Engineer: The target is phage tail assembly chaperone G from Streptococcus: MSKLKITIKNKYGEEEVRRSKEITARDYRDFLVLRKKTESEEVDAVEVFDLELEFIVGLFEDVTVDELLDYTDYRQIYEIYLKVYEHLVGGGSDDEEGKK

The starting design is a 94-residue minibinder: SEEEKKQLQYRVTKFVMYANGSVSREDYRHFRQHPHHPHEHHYNIDLSNMSYSDVRLLLMIIALLIDKGDDSEFVRDLLKKAEARKEEIRRERQ

Computed backbone of the complex, before any changes:
């Protein structure tokens, strides 16, 4: 199992590093469910943002939705989501160059 | 800062590779061999297999690059391709 680190801002504007829970196959499955939900054009930008935010928060014991919404710029929240994406999908390559 | 932009460009390239976007085999090999200097190689990025959810994320990350002052040809080209891919998906779903 692996852990993820993110940097957020607290109510004083100071940066804090937070570490995720152990990331499980269930978390990856929930990520795939999230991607399926956000594939629909009927889910508007606010709903997409909320779904992604809830997913990010669920990976941590010490991060809340309000903490992110109140103190972190929304574009930095997308940078955090990108880091989450990299962590869950990372190391993947479909190339099997040494394959028999 | 310039180092922050370089790191974000590397992460965006990695994201495109994971999200079923593609680069040539030669570009991918170069990327894996030179992780500290991804901006020094022009990658042929193809987004034709990228999903709508991933294109939405890509556009937001491109906006972050632009907000950080990145006006490189890499970012401009990627923006053009991402917008084209988004519109392609919308047309397919009409």

Where do they meet?

Analyst: Binder helix 3 lays L57, M60 and I61 against the target's hydrophobic patch of Y74, Y78, Y81 and L82, while its D54 links target R35 and Y85. From helix 1, R11 and F15 reach the area around target L82. Binder Y52, S53, R56, R90 and R93 meet an acidic edge around target E39 and E41. All structures and binding outcomes here come from computation, not experiment.

Engineer: What does R25→N do in binder helix 2?

Analyst: Predicted binding is unchanged. Neither side chain makes a lasting target contact, so the starting design remains the running best.

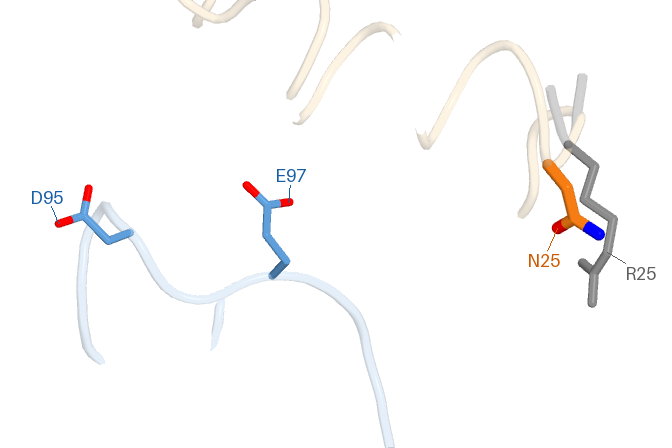
R25→N, with the old side chain gray, the new one orange, and target D95 and E97 blue. Dashes in these pictures mark polar contacts in a single prediction; the text follows the consensus of the predictions, so the two can differ.

Engineer: And R90→Q + R93→Q in helix 4?

Analyst: The pair is predicted to be tolerated, but is not kept. The salt bridge to target E39 goes, while Q90 hydrogen-bonds to target E41 and Q93 to the backbone of E39 and E41. Neutral donors may substitute for charge here.

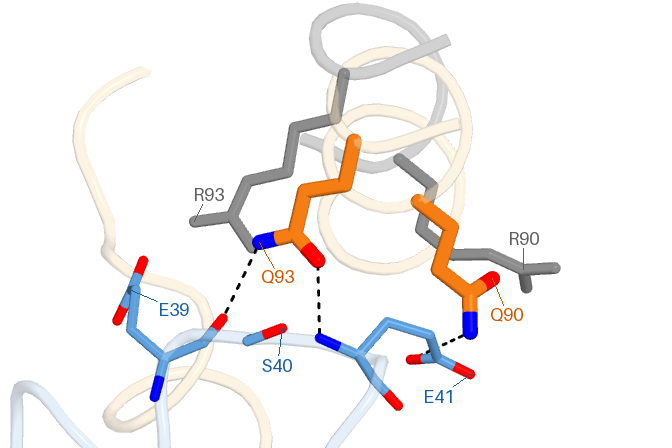
R90→Q + R93→Q beside target E39, S40 and E41.

Engineer: What about S53→Q + R56→Q in helix 3?

Analyst: This mutant ranks about level and is set aside. Q56 loses arginine's hydrogen bonds to the backbone of target S40 and V43, but the longer Q53 adds bonds to target T38 and the R35 backbone, perhaps compensating.

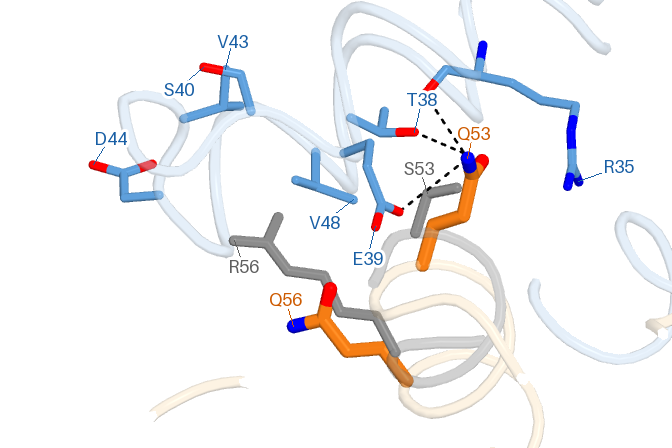
S53→Q + R56→Q with target R35, T38, E39, S40 and V43.

Engineer: How does L64→K + R93→N fare?

Analyst: Computed binding goes down sharply. Binder L64 originally rests on target R75 and E79, and R93 pairs with target E39, but the mutant cannot be placed reliably, so its contacts are unknown. Lysine might be repelled by R75, though neither substitution is isolated.

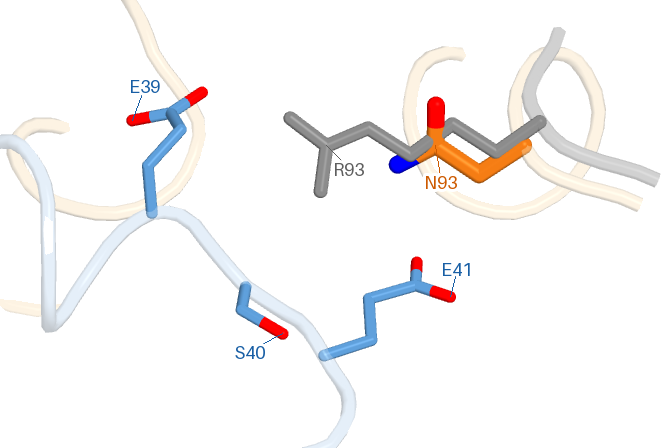
R93→N, laid onto the earlier pose, with target E39, S40 and E41.

Engineer: And Y52→H + L64→W, at opposite ends of helix 3?

Analyst: Predicted binding holds steady, so the running best stays. H52 keeps the backbone hydrogen bond to target E39 without tyrosine's packing, and W64 lies against target R75 and Q76. Binder R56's bonds to the target backbone also go, at no evident net cost.

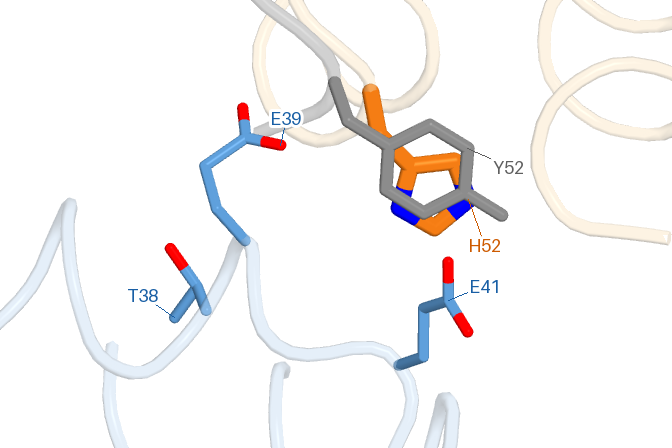
Y52→H near target T38, E39 and E41.

Engineer: What happens with R56→Q + R93→H?

Analyst: It ranks lower, and the pose moves. Q56 only grazes target A45, and H93 target E41, leaving neither arginine's bonds in place. Each arginine was replaceable in an earlier mutant, so giving up both sets of bonds may loosen the acidic edge too much.

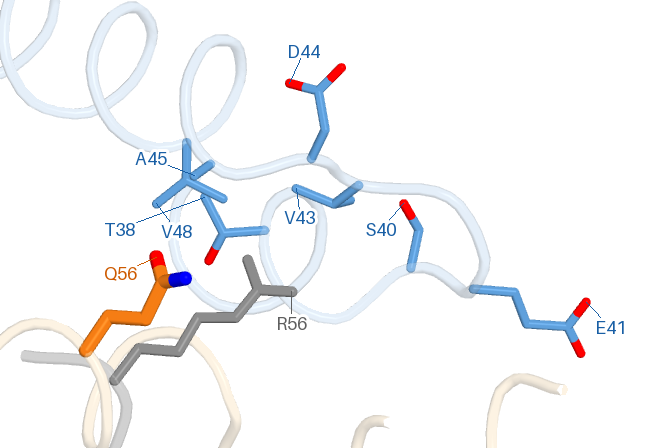
R56→Q with target S40, V43, A45 and V48.

Engineer: And R11→I in helix 1, as R11→I + R93→N?

Analyst: Predicted binding is reduced. I11 still touches target L82 but cannot form arginine's salt bridges to E79 and E86, while N93 loses hold of target E39. The binder shifts, plausibly because charge pairing disappears in separate regions at once.

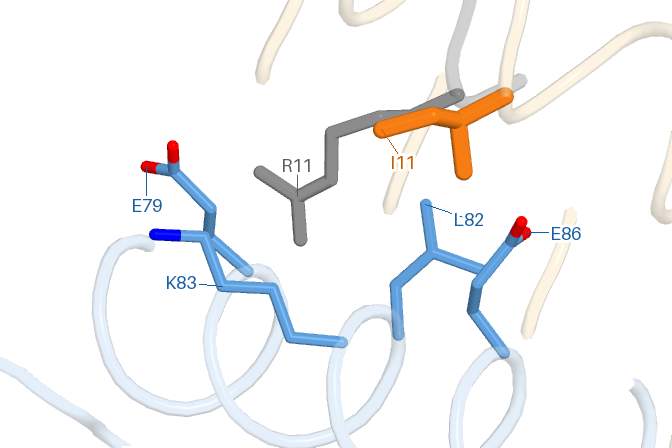
R11→I among target E79, L82, K83 and E86.

Engineer: What about V16→L + L64→A?

Analyst: Computed binding goes up, making this the running best. Position 16 in helix 1 has no stable target contact either way. A64 keeps target E79 but leaves R75, and binder L8 gains packing on E79. A smaller residue at 64 may let the helices settle, or leucine may favor helix 1; the effects cannot be separated.

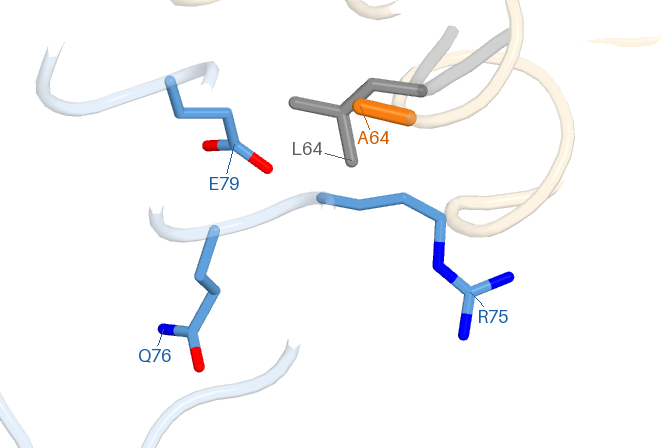
L64→A beside target R75, Q76 and E79.

Engineer: On that background, what does M60→Y + I61→A do?

Analyst: It is expected to hurt. Y60 meets target Y74 and Y78 as methionine does, but A61 loses target Y78 and scarcely reaches L82. Binder R56 also loses its bonds to the target backbone. Thinner hydrophobic packing is one possible cause, extra bulk at 60 another.

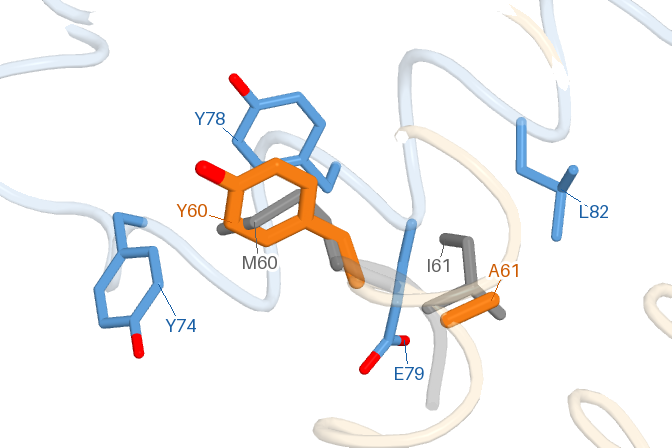
M60→Y + I61→A against target Y74, Y78, E79 and L82.

Engineer: And Y52→H + M60→W?

Analyst: This mutant ranks far lower. W60 keeps the same partners and even hydrogen-bonds to target Y78, but H52 sheds packing on target E39 and E41, R56 releases the target backbone, and L57 leaves target Y85. Since H52 was tolerated in another pairing, the bulky tryptophan is the likelier cause.

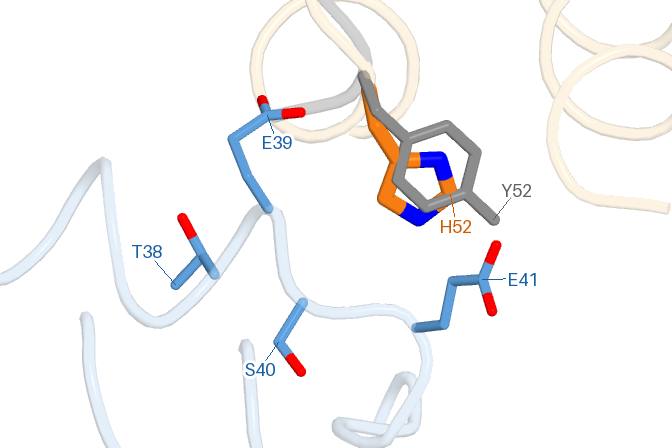
Y52→H with target T38, E39, S40 and E41.

Engineer: What about V23→I + K81→L, in a binder loop and helix 4?

Analyst: Predicted binding is improved, and both substitutions carry forward. Neither position holds the target before or after. Elsewhere, binder Y18 moves from target G90 to Y85, and binder R25 bonds to the backbone of target L88 and V89. The effect looks indirect, perhaps through the binder's own packing.

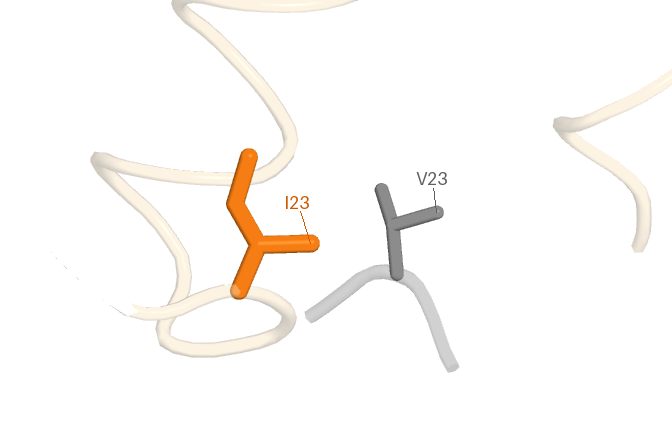
V23→I, with the old binder laid onto the new pose and no target residue near enough to draw.

Engineer: How does R29→N + L57→N compare?

Analyst: It is predicted to be severely damaging, and the pose changes. In helix 2, N29 gives up target G90. N57 keeps target Y81 and hydrogen-bonds to E52, but loses Y85. Burying an amide among aromatic rings may cost more than that bond returns.

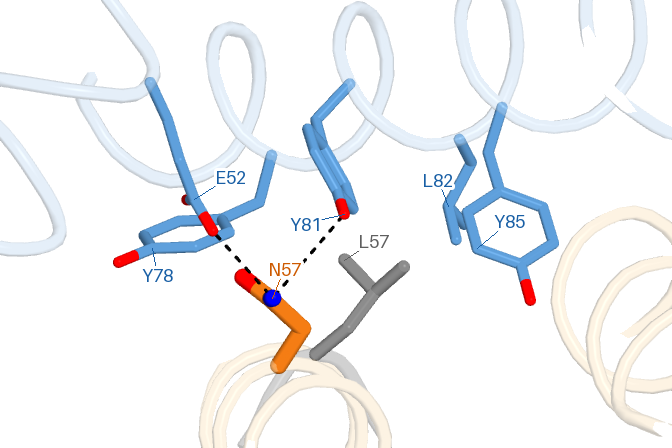
L57→N among target E52, Y78, Y81, L82 and Y85.

Engineer: And R29→E + L57→I at the same positions?

Analyst: Computed binding goes down. E29 has no regular target partner, and I57 trades target Y85 for Y78. The binder shifts, putting its E4 near target E15 and its R11 near target K83, both like-charge pairings. Leucine's shape may matter, but both mutants at 57 also remove R29.

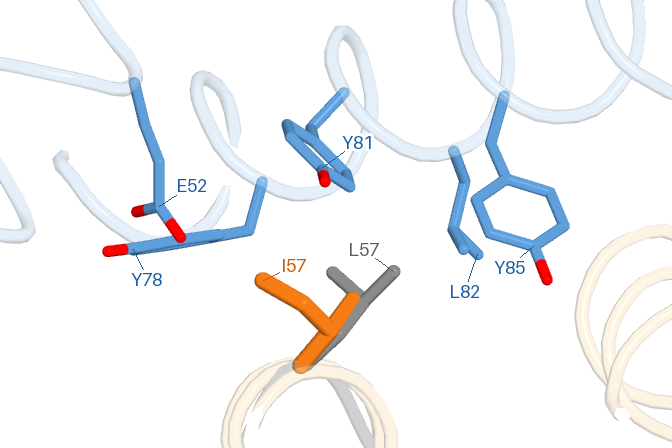
L57→I among target E52, Y78, Y81, L82 and Y85.

Engineer: What does L8→M + F15→Q do in helix 1?

Analyst: Predicted binding is greatly reduced. M8 extends from target E79 to L82 and K83, but Q15 only skims the surface where phenylalanine rests on target L82 and Y85. In the altered pose, binder R11 loses packing too. The aromatic ring probably helps seat this helix.

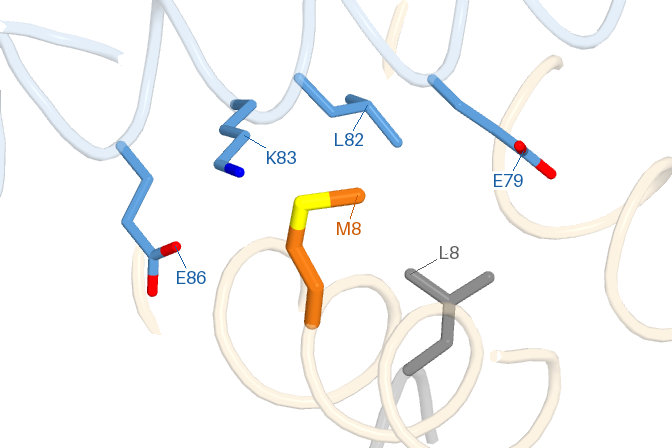
L8→M, with the old binder laid onto the new pose, near target E79, L82, K83 and E86.

Engineer: And S51→R, in the loop before helix 3?

Analyst: The ranking hardly moves, so it is not adopted. Serine only brushes target R35 and E39, whereas arginine presses against both. Its salt bridge with E39 may be offset by repulsion from R35.

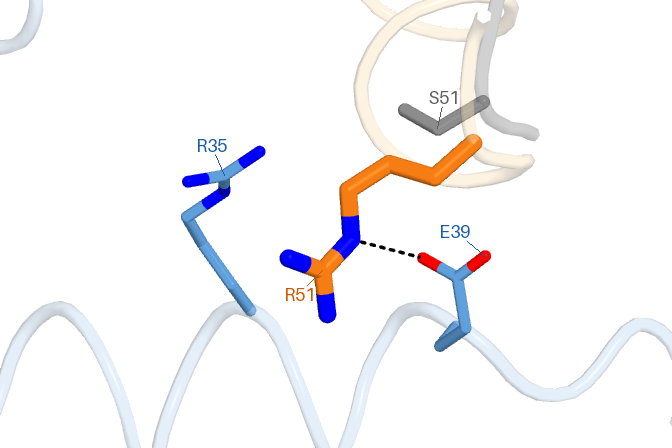
S51→R beside target R35 and E39.

Engineer: What about Q9→I in helix 1?

Analyst: This substitution is predicted to be advantageous and joins the running best. Neither residue engages the target, yet the pose shifts: binder V12 gains target L82, and F15 gains target E86 and V89, while R11 gives up packing and its backbone bond to target E79. Helix 1 seems to rely more on hydrophobic contact, though the contacts do not reveal why it moves.

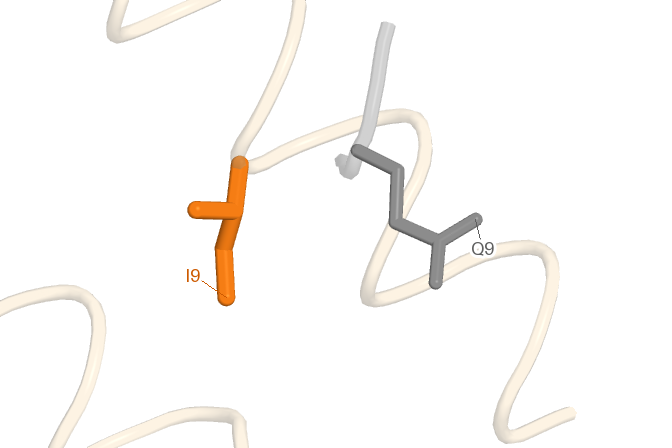
Q9→I, with the old binder laid onto the new pose and no target residue near enough to draw.

Engineer: How does R25→K + D54→L fare?

Analyst: Computed binding drops steeply. K25 loses arginine's bond to the target G90 backbone and its contact with K100. L54 still touches target Y85, but cannot hydrogen-bond to it or form the salt bridge with target R35. Leaving those polar groups unpartnered is a plausible cost, though either substitution could contribute.

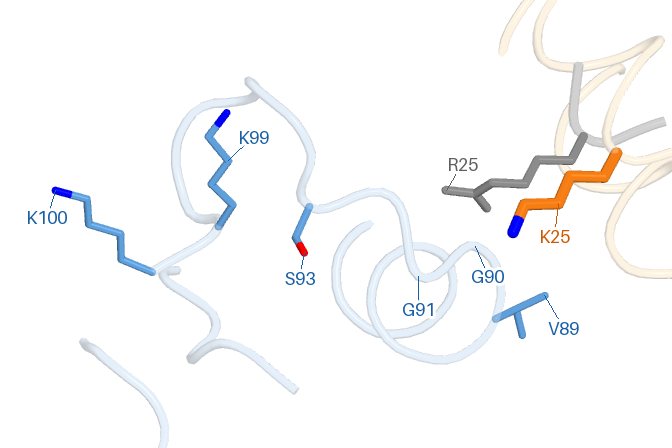
R25→K with target V89, G90, G91 and K100.

Engineer: And F15→Q + R25→E?

Analyst: It ranks much lower, with a displaced pose. Q15 replaces firm packing on target Y85, E86 and V89 with glancing contacts, and E25 loses target G90 and K100. Both mutants containing Q15 fall heavily, which suggests the ring matters without isolating it.

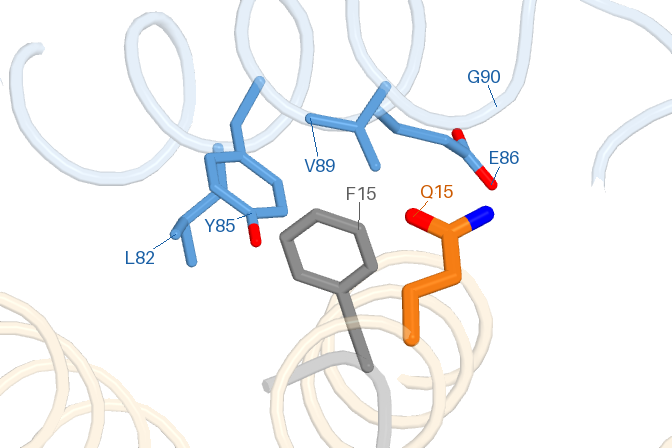
F15→Q near target L82, Y85, E86, V89 and G90.

Engineer: Which design is best overall?

Analyst: The one carrying Q9→I + V16→L + V23→I + L64→A + K81→L. It ranks far higher than the start, and its interface is predicted with confidence: SEEEKKQLIYRVTKFLMYANGSISREDYRHFRQHPHHPHEHHYNIDLSNMSYSDVRLLLMIIAALIDKGDDSEFVRDLLKLAEARKEEIRRERQ

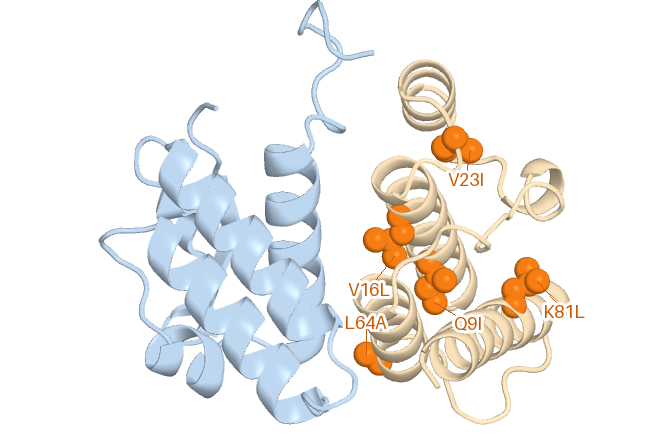
The final complex, with the target pale blue, the binder pale orange and side chains that differ from the start as orange spheres.

Engineer: So what does this target want from a binder?

Analyst: The predictions favor hydrophobic cover for target Y78, Y81, L82 and Y85. Binder helix 3 supplies L57, M60 and I61, with a small alanine sufficient at 64. Helix 1 adds aromatic F15, supported by V12, L16 and A19.

Around that core, they favor matched polar partners: binder D54 for target R35 and Y85, binder Y28 and R32 for target E86, and binder Y18 and R25 for the target backbone at V89 and G90. The acidic edge suits hydrogen-bond donors at binder positions 53, 56 and 93, with some freedom of side chain. Hydrophobic substitutions outside the interface, at binder 9 and jointly at 23 and 81, are also expected to help.

The predictions argue against glutamine at binder 15, asparagine at 57, lysine at 64, leucine at 54, large rings at 60, alanine at 61, and dropping the bonds of R56 and R93 together. Each warning comes from paired substitutions, so the blame on any one remains an inference.